# Nanobody replacements against a sigma factor domain protein

The target is an RNA polymerase sigma factor 70 region 4 type 2 domain-containing protein from Actinomycetes.

Target sequence: MDEPLLLAEEHRQVLDALARLTPRQREVLVLRYWSELTEAQIAEALGVSRGTVKSTASRALVTLEKLLEAAR

Starting nanobody, numbered sequentially along the chain: QVQLVESGGGLVQAGGSLRLSCTASGRVSSFFNMAWFRQAPGKEREFLATVNGIWDGSYYMDSVKGRFTISRDKGKNTVYLQMDSLKPEDTAVYYCTATRLFPSAEQYWGQGTQVTVSS

Co-folded model of the target and the binder:
């Protein structure tokens, strides 16, 4: 199996979905789920409130899931 | 599989600088965030900085903002941590990580490199 070819296709679908999120939504989503940071750490890193991180992550995840499902 | 190897640690006087390197020996796609953590004796592991592989955004904890800079090689197999204005409290073992959630959850850690800052 050619791993680079399969990875490139999944990569494009994820990148296309991420591009449809707002910049802040992308940042919060990636920091929360790729970097294993707590909401408090993300708030510190981005200079926003923890409540903002929580609400943004929730909306971003829902939107991303819809976009990835629709691409199938 | 990804194996990460840190290098560049050592002994340095307060106020000095070090540049850590972390080289991946496997495939590291743009889906991976590369990050640096550290752990001092008797303390919990501390996140320091991360760089995203998709848009190369970098993010820092307040304890290191303005003093540390994370960057990656254009070839994408190496991440760096430039550490300036070092303080004795920066003494720790520094670890490199690579983490992704898509297409599947994966996380890799290096073995660590010791940084010792003398007063």
């Amino acid at each position: 199996m050619d791993e680079p070819l399969l990875l490139a296709e999944e990569h494009r679908q994820v990148l296309d979905a991420l591009a449809r999120l707002t910049p802040r939504q992308r940042e919060v989503l990636v920091l929360r789920y790729w970097s294993e940071l707590t909401e408090a750490q993300i708030a510190e890193a981005l200079g926003v409130s923890r409540g903002t991180v929580k609400s943004t992550a929730s909306r971003a995840l829902v939107t991303l899931e819809k976009l990835l499902e629709a691409a199938r | 599989q990804v194996q990460l190897v840190e290098s560049g640690g050592g002994l340095v006087q307060a106020g000095g600088s070090l540049r850590l390197s972390c080289t991946a020996s496997g495939r590291v796609s743009s889906f991976f965030n590369m990050a640096w953590f550290r752990q001092a004796p008797g303390k919990e592991r501390e996140f320091l900085a991360t760089v995203n592989g998709i848009w190369d955004g970098s993010y820092y904890m307040d304890s290191v903002k303005g003093r540390f800079t994370i960057s990656r090689d254009k070839g994408k197999n190496t991440v760096y941590l430039q550490m300036d204005s070092l303080k004795p409290e920066d003494t720790a073992v520094y670890y490199c990580t690579a983490t992704r959630l898509f297409p599947s959850a994966e996380q890799y850690w290096g073995q660590g490199t010791q940084v010792t800052v003398s007063s």

All structures and changes in binding described here are computed predictions, unconfirmed by measurement.

1. What does S30->V + T50->I do in CDR1 and CDR2 of the starting nanobody, whose contacts are unknown because it has no reliable pose?

Prediction: The effect is negative. With two small hydroxyl side chains made hydrophobic, the pose remains uncertain, and the start stays the running best.

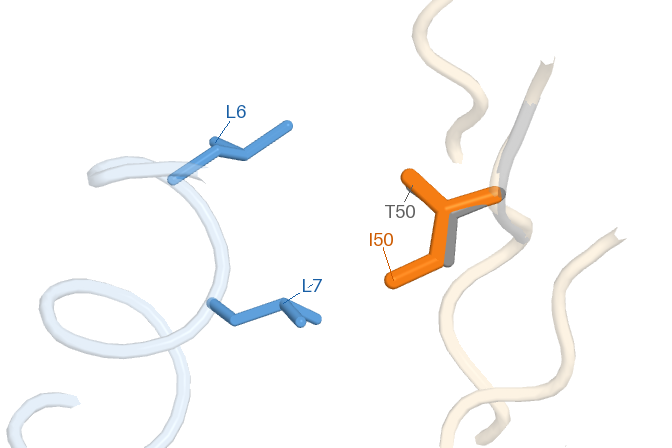
T50->I near target L6 and L7, with the old binder laid onto the new pose; the old side chain is gray, the new one orange and target residues blue. These views use one predicted model apiece and draw its polar contacts as dashes; only those that persist from model to model count as bonds in the text.

2. How does N52->F + Y59->K fare, adding an aromatic ring at one CDR2 position and trading one for a positive charge at another?

Prediction: This mutant has a negative effect. It cannot be placed reliably on the target, so no contact explains why.

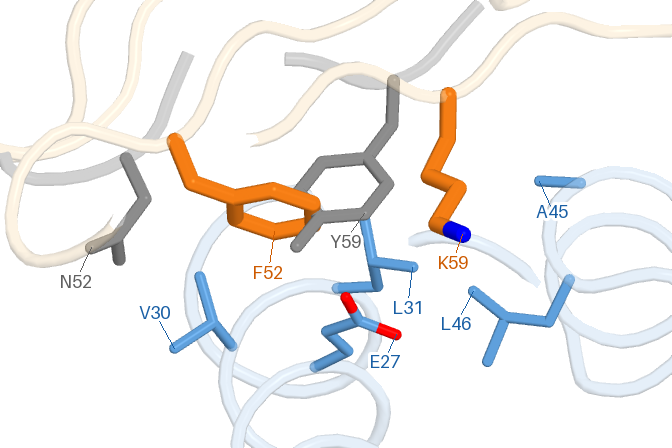
N52->F + Y59->K with target E27, V30, L31, A45 and L46.

3. What if CDR2 receives a smaller aromatic and an acid, through W55->Y + Y59->E?

Prediction: The effect on modelled binding is negative, and the binding geometry is still unresolved.

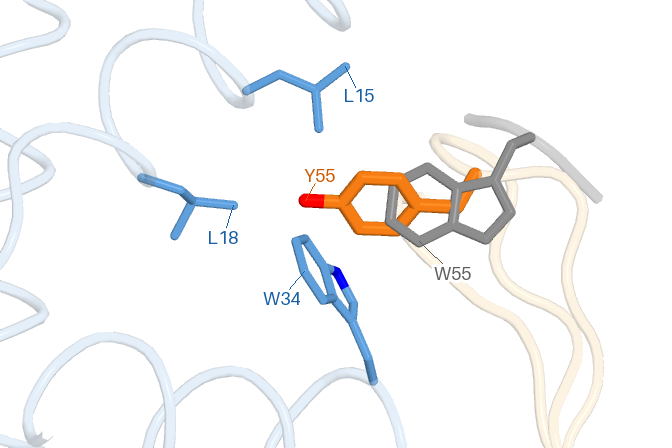
W55->Y near target L15, L18 and W34, with the old binder overlaid on the new pose.

4. What comes of S29->I + T99->L, which replaces hydroxyl side chains in CDR1 and CDR3 with larger aliphatic ones?

Prediction: The result is negative. The added hydrophobic surface brings no dependable pose.

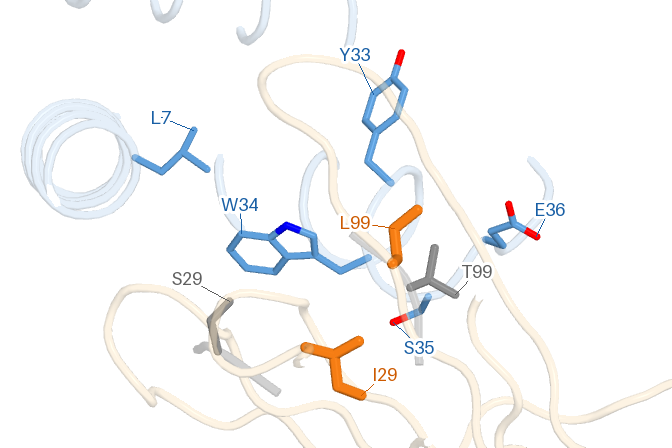
S29->I + T99->L with target L7 and Y33 through E36.

5. How does the binder respond to S30->E + Y59->M, an acid in CDR1 and a flexible nonpolar chain in CDR2?

Prediction: The effect is negative relative to the start, with a placement too doubtful to interpret.

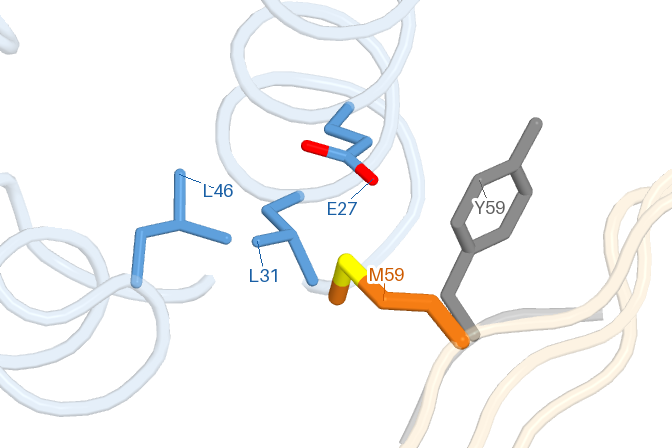
Y59->M near target E27, L31 and L46, with the old binder overlaid on the new pose.

6. What happens with F31->N + P103->A, which removes an aromatic from CDR1 and a backbone constraint from CDR3?

Prediction: The pair has a negative effect. Neither design docks convincingly, leaving the cause open.

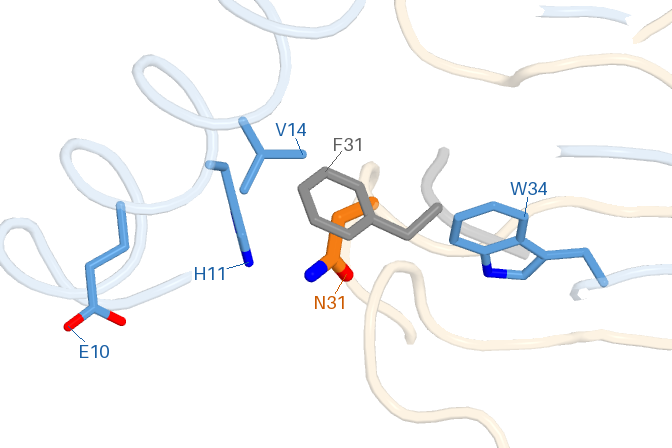
F31->N with target E10, H11, V14 and W34.

7. What about N33->D + Y59->M, turning a CDR1 amide into an acid alongside the CDR2 methionine?

Prediction: The effect is negative, again without trustworthy contacts. The starting sequence remains the running best.

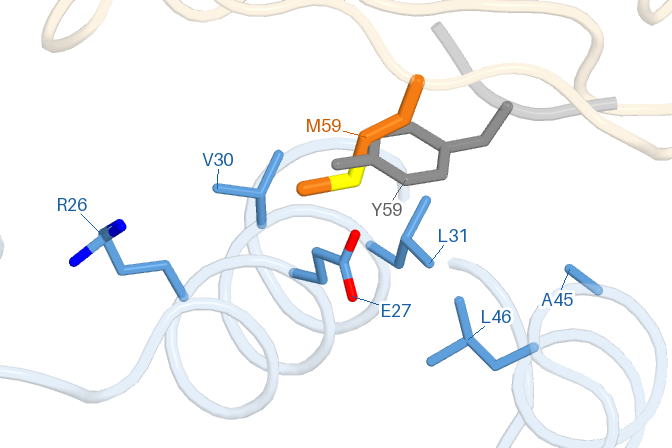
Y59->M with target R26, E27, V30, L31, A45 and L46.

8. What does F102->K + P103->L do at neighbouring CDR3 positions that have no established contacts?

Prediction: The effect is positive, and both replacements enter the running best. A defined pose appears, although K102 only grazes target W34 and L103 has no lasting partner. Such sparse contacts do not explain the gain; losing the proline or exchanging the aromatic for a charge may let the loop settle differently.

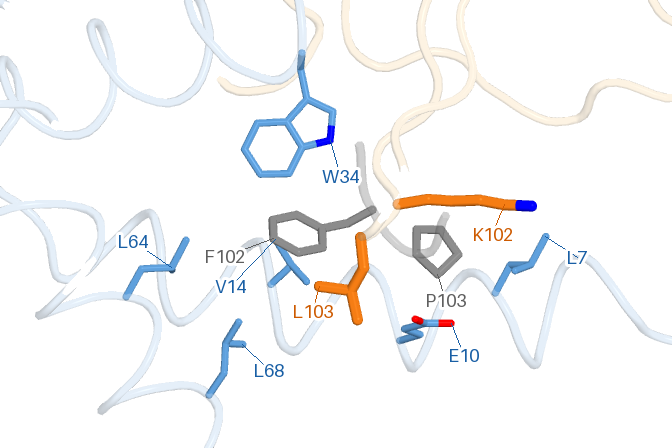
F102->K + P103->L with target L7, E10, V14, W34, L64 and L68.

9. What follows from S29->N + L101->K? In CDR1, S29 has no steady partner, while L101 in CDR3 lies against target H11, V14, L15 and W34 and hydrogen-bonds to H11 through its backbone.

Prediction: The effect is neutral, so the running best stands. The binder adopts a different pose, with K101 just reaching target E36. Lysine probably suits the hydrophobic patch poorly, and the new arrangement may compensate.

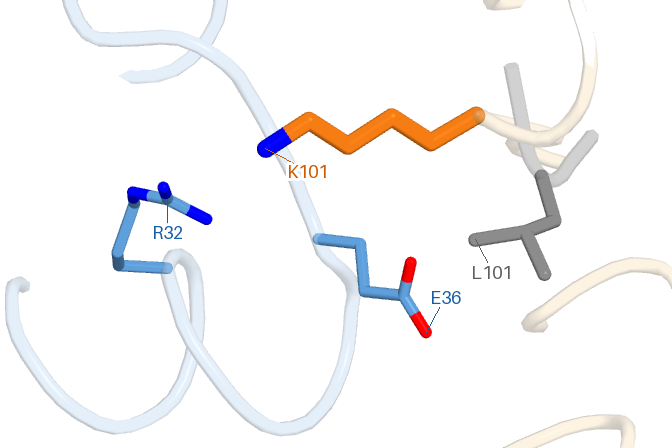
L101->K near target R32 and E36, with the old binder overlaid on the new pose.

10. How does R100->L + L101->I fare in CDR3, where R100 only brushes target L7 and W34, and L101 covers target H11, V14, L15 and W34?

Prediction: The effect is strongly positive, and both are carried forward. L100 rests on target H11 and I101 on target W34. Binder F31 gains target L15, while binder K102 packs against target H11 and forms a salt bridge with target E10. Aliphatic side chains may seat the loop better on this largely nonpolar surface, though neither replacement can be credited alone.

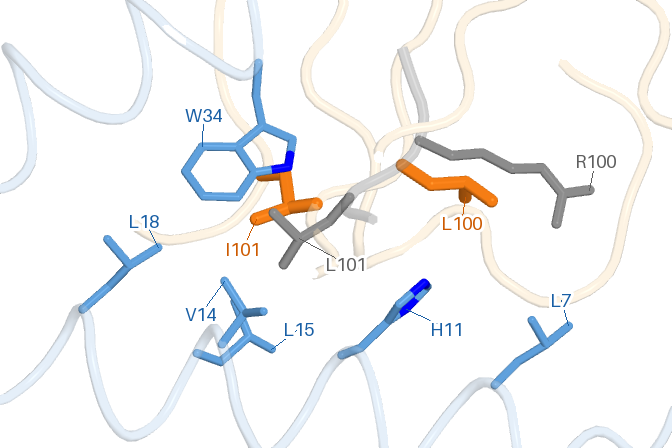
R100->L + L101->I with target L7, H11, V14, L15, L18 and W34.

11. What does Y59->R + Q107->H do? Y59 in CDR2 hydrogen-bonds to target E27 and packs against E27, L31 and L46, while Q107 in CDR3 skims target E36.

Prediction: The effect is strongly negative, and the pose becomes unreliable. Arginine could in principle pair with a glutamate, but it probably cannot reproduce the ring's fit against the leucines. The histidine may also contribute.

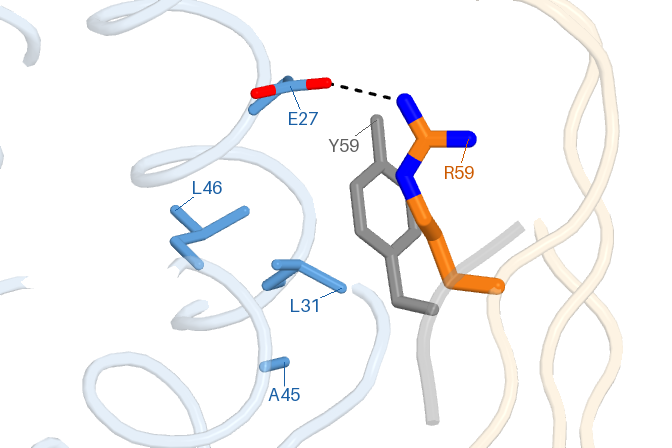
Y59->R with target E27, L31, A45 and L46.

12. What about I54->L + I101->Y, where I54 in CDR2 contacts target L15 and I101 in CDR3 contacts target W34?

Prediction: The effect is neutral, and neither is kept. L54 retains target L15, and Y101 spans target L15 and W34. Binder N33 and L100 gain contacts with target W34, and binder T50 a hydrogen bond to target S35. The patch seems to tolerate other large hydrophobic side chains, but extra contacts need not improve predicted binding.

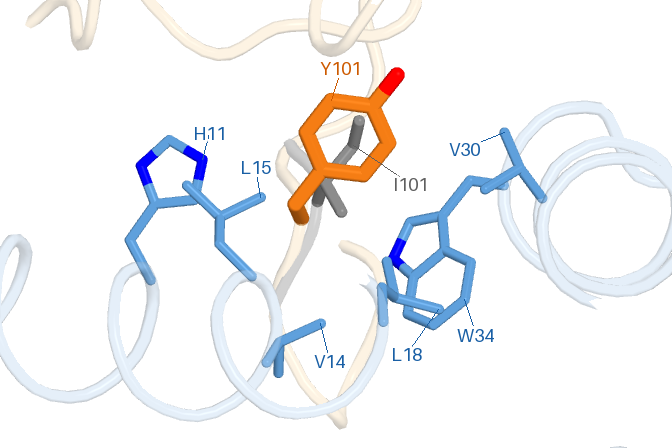
I101->Y with target H11, V14, L15, L18, V30 and W34.

13. What happens with N33->V + A105->P? N33 in CDR1 hydrogen-bonds to target S35 and the backbone of target W34, and A105 in CDR3 leans on that tryptophan.

Prediction: The effect is positive, making this the running best. V33 packs against target W34 and S35, and P105 stays on W34. Binder T50 now hydrogen-bonds to target S35, while the salt bridge from binder K102 to target E10 disappears. Nonpolar packing around the tryptophan, perhaps with a stiffer CDR3, may outweigh the lost polar contacts.

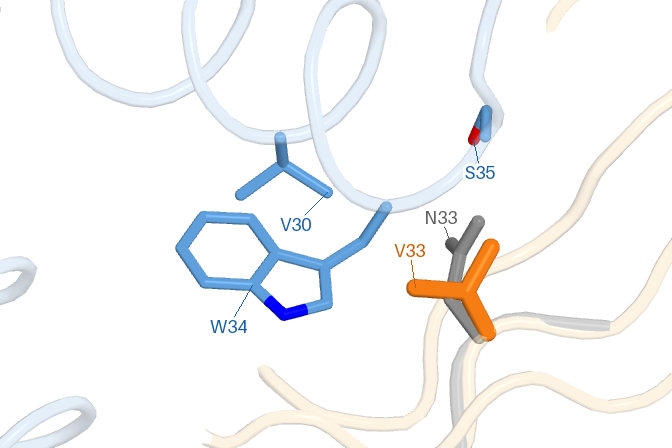
N33->V with target V30, W34 and S35.

14. How does L100->T + Q107->K fare in CDR3, with L100 now only lightly touching target H11 and W34, and Q107 grazing target E36?

Prediction: The effect is neutral, leaving the running best unchanged. T100 brushes target W34, and K107 forms a salt bridge with target E36. Binder F32 gains packing on target L18, V30 and W34 as binder F31 and W55 lose contacts, so the changes may cancel.

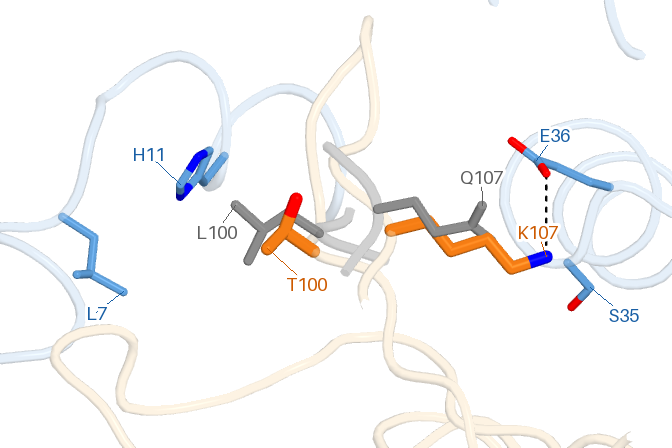
L100->T + Q107->K with target L7, H11, S35 and E36.

15. What comes of D56->G + Q107->K, given that D56 in CDR2 has no stable partner and Q107 scarcely reaches target E36?

Prediction: The effect is negative, although K107 again pairs with target E36. Binder W55 shifts from target E27 and V30 to L18 and A19, and binder V33 loses target W34. Since the lysine also appears in a neutral mutant, glycine loosening CDR2 is a plausible but unisolated cause.

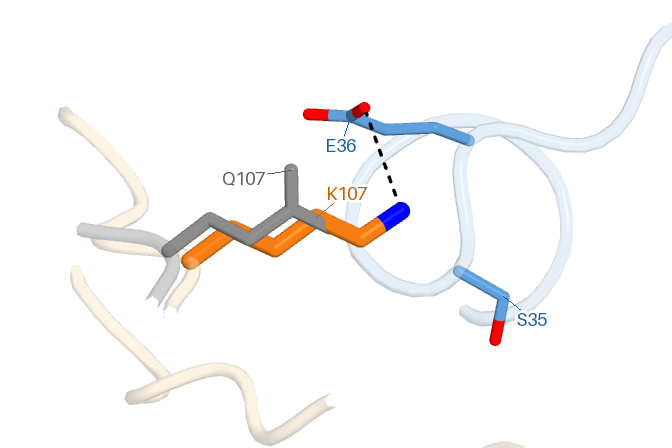
Q107->K with target S35 and E36.

16. What does V33->I + Y59->S do, when V33 sits against target W34 and S35, and Y59 bonds to target E27 while covering target L31 and L46?

Prediction: The effect is strongly negative, with no credible pose left. Serine is probably too short to do the tyrosine's work, and isoleucine may crowd the tryptophan.

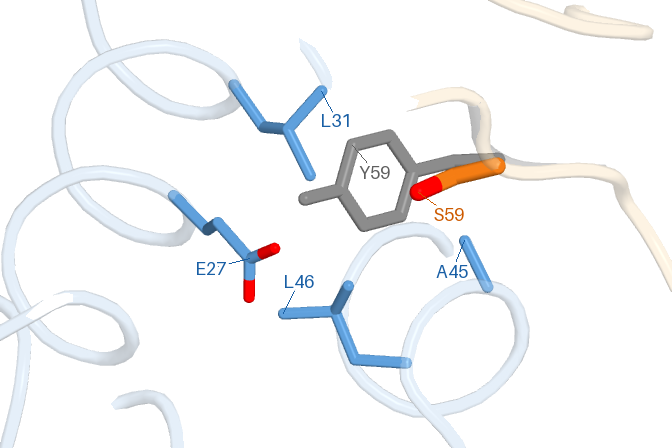
Y59->S with target E27, L31, A45 and L46.

17. What about G57->T + K102->F? G57 in CDR2 has no persistent contact, and the backbone of K102 in CDR3 hydrogen-bonds to target W34.

Prediction: A strongly negative effect follows. F102 keeps that bond and packs against target E10, while T57 finds no partner. Binder F32 gains contacts as F31 and W55 lose some, but the neutral mutant 14 shares that shift, so it does not explain the drop. CDR2 may need glycine's flexibility, or position 102 may prefer lysine, consistent with mutant 8.

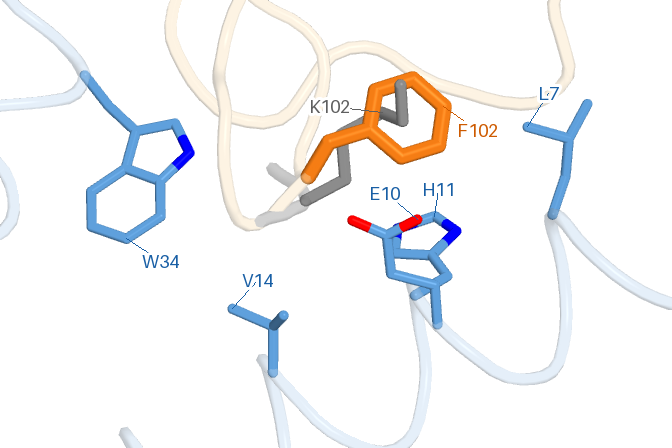
K102->F with target L7, E10, H11, V14 and W34.

18. What happens when T50->V + Y59->F removes two CDR2 hydroxyls? T50 hydrogen-bonds to target S35, and Y59 to target E27.

Prediction: The effect is strongly negative. F59 still lies against target E27, L31 and L46, and V50 meets L31, but both hydrogen bonds vanish, and binder V33, W55 and M61 each lose some packing. Because the side-chain shapes hardly change, at least one hydroxyl probably matters.

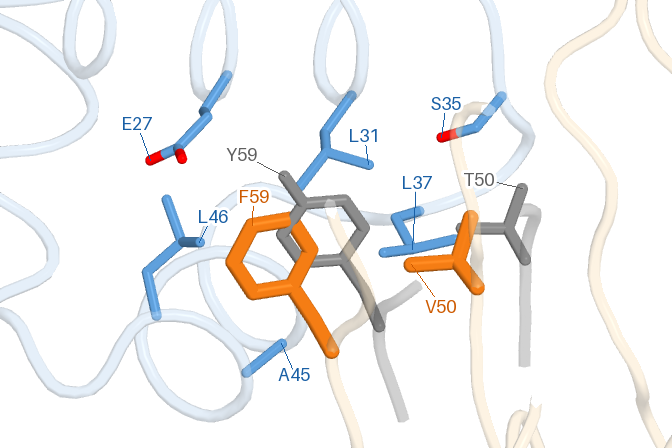
T50->V + Y59->F with target E27, L31, S35, L37, A45 and L46.

19. How does T50->N + T99->Y fare, where T50 bonds to target S35, and T99 in CDR3 packs against target W34 and hydrogen-bonds to its backbone?

Prediction: The effect is strongly negative, and the binder can no longer be placed with confidence. Both new residues can form hydrogen bonds, but their size or geometry may not fit where threonine does.

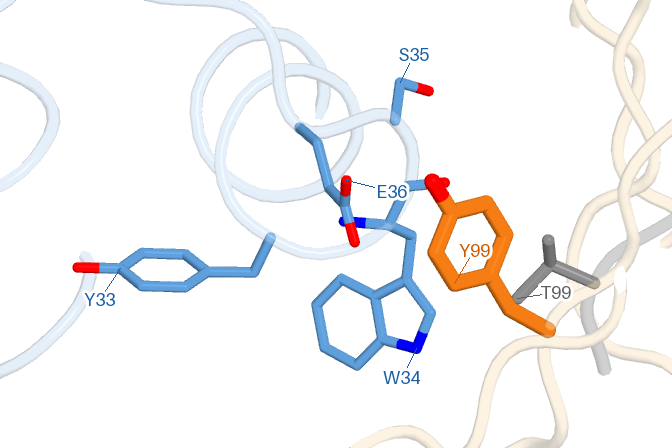
T99->Y with target Y33, W34, S35 and E36.

The overall best is mutant 13, carrying N33->V + R100->L + L101->I + F102->K + P103->L + A105->P. Against the start, the predicted effect is strongly positive, and the interface is modelled with confidence.

Final sequence: QVQLVESGGGLVQAGGSLRLSCTASGRVSSFFVMAWFRQAPGKEREFLATVNGIWDGSYYMDSVKGRFTISRDKGKNTVYLQMDSLKPEDTAVYYCTATLIKLSPEQYWGQGTQVTVSS

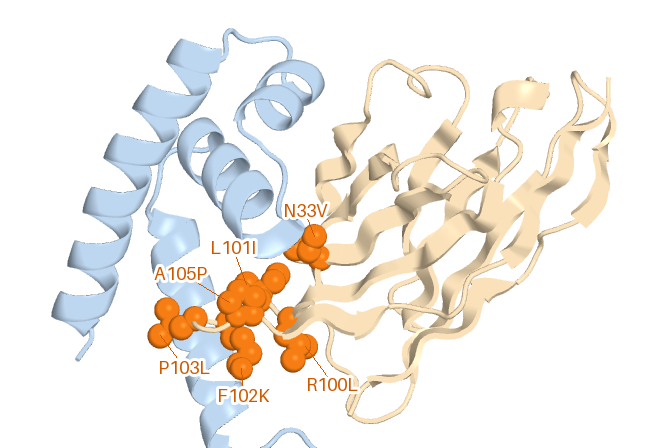
The whole final complex, with the target pale blue, the binder pale orange and side chains that differ from the start as orange spheres.

What does this target want from a binder? The predictions favor compact side chains around target W34, supplied by binder V33, T99, I101 and P105, with hydrogen bonds from T99 and the K102 backbone. They also favor hydrophobic cover for target H11, V14 and L15, from binder F31, I54, I101 and L103.

In CDR2, they favor tryptophan at 55 against target R26, E27 and V30, a small hydroxyl side chain at 50 for target S35, and tyrosine at 59, offering a hydroxyl to target E27 and a ring to target L31 and L46. In the framework, binder F47 meets target L37, while binder M61 and D62 lie against the helix bearing target E44.

The predictions argue against replacing binder Y59, T50 or T99, or restoring phenylalanine at 102, although each such replacement is tested only alongside another. Salt bridges appear less valuable: the mutants that add one to target E36 bring no predicted gain, and the best design does without the one to target E10.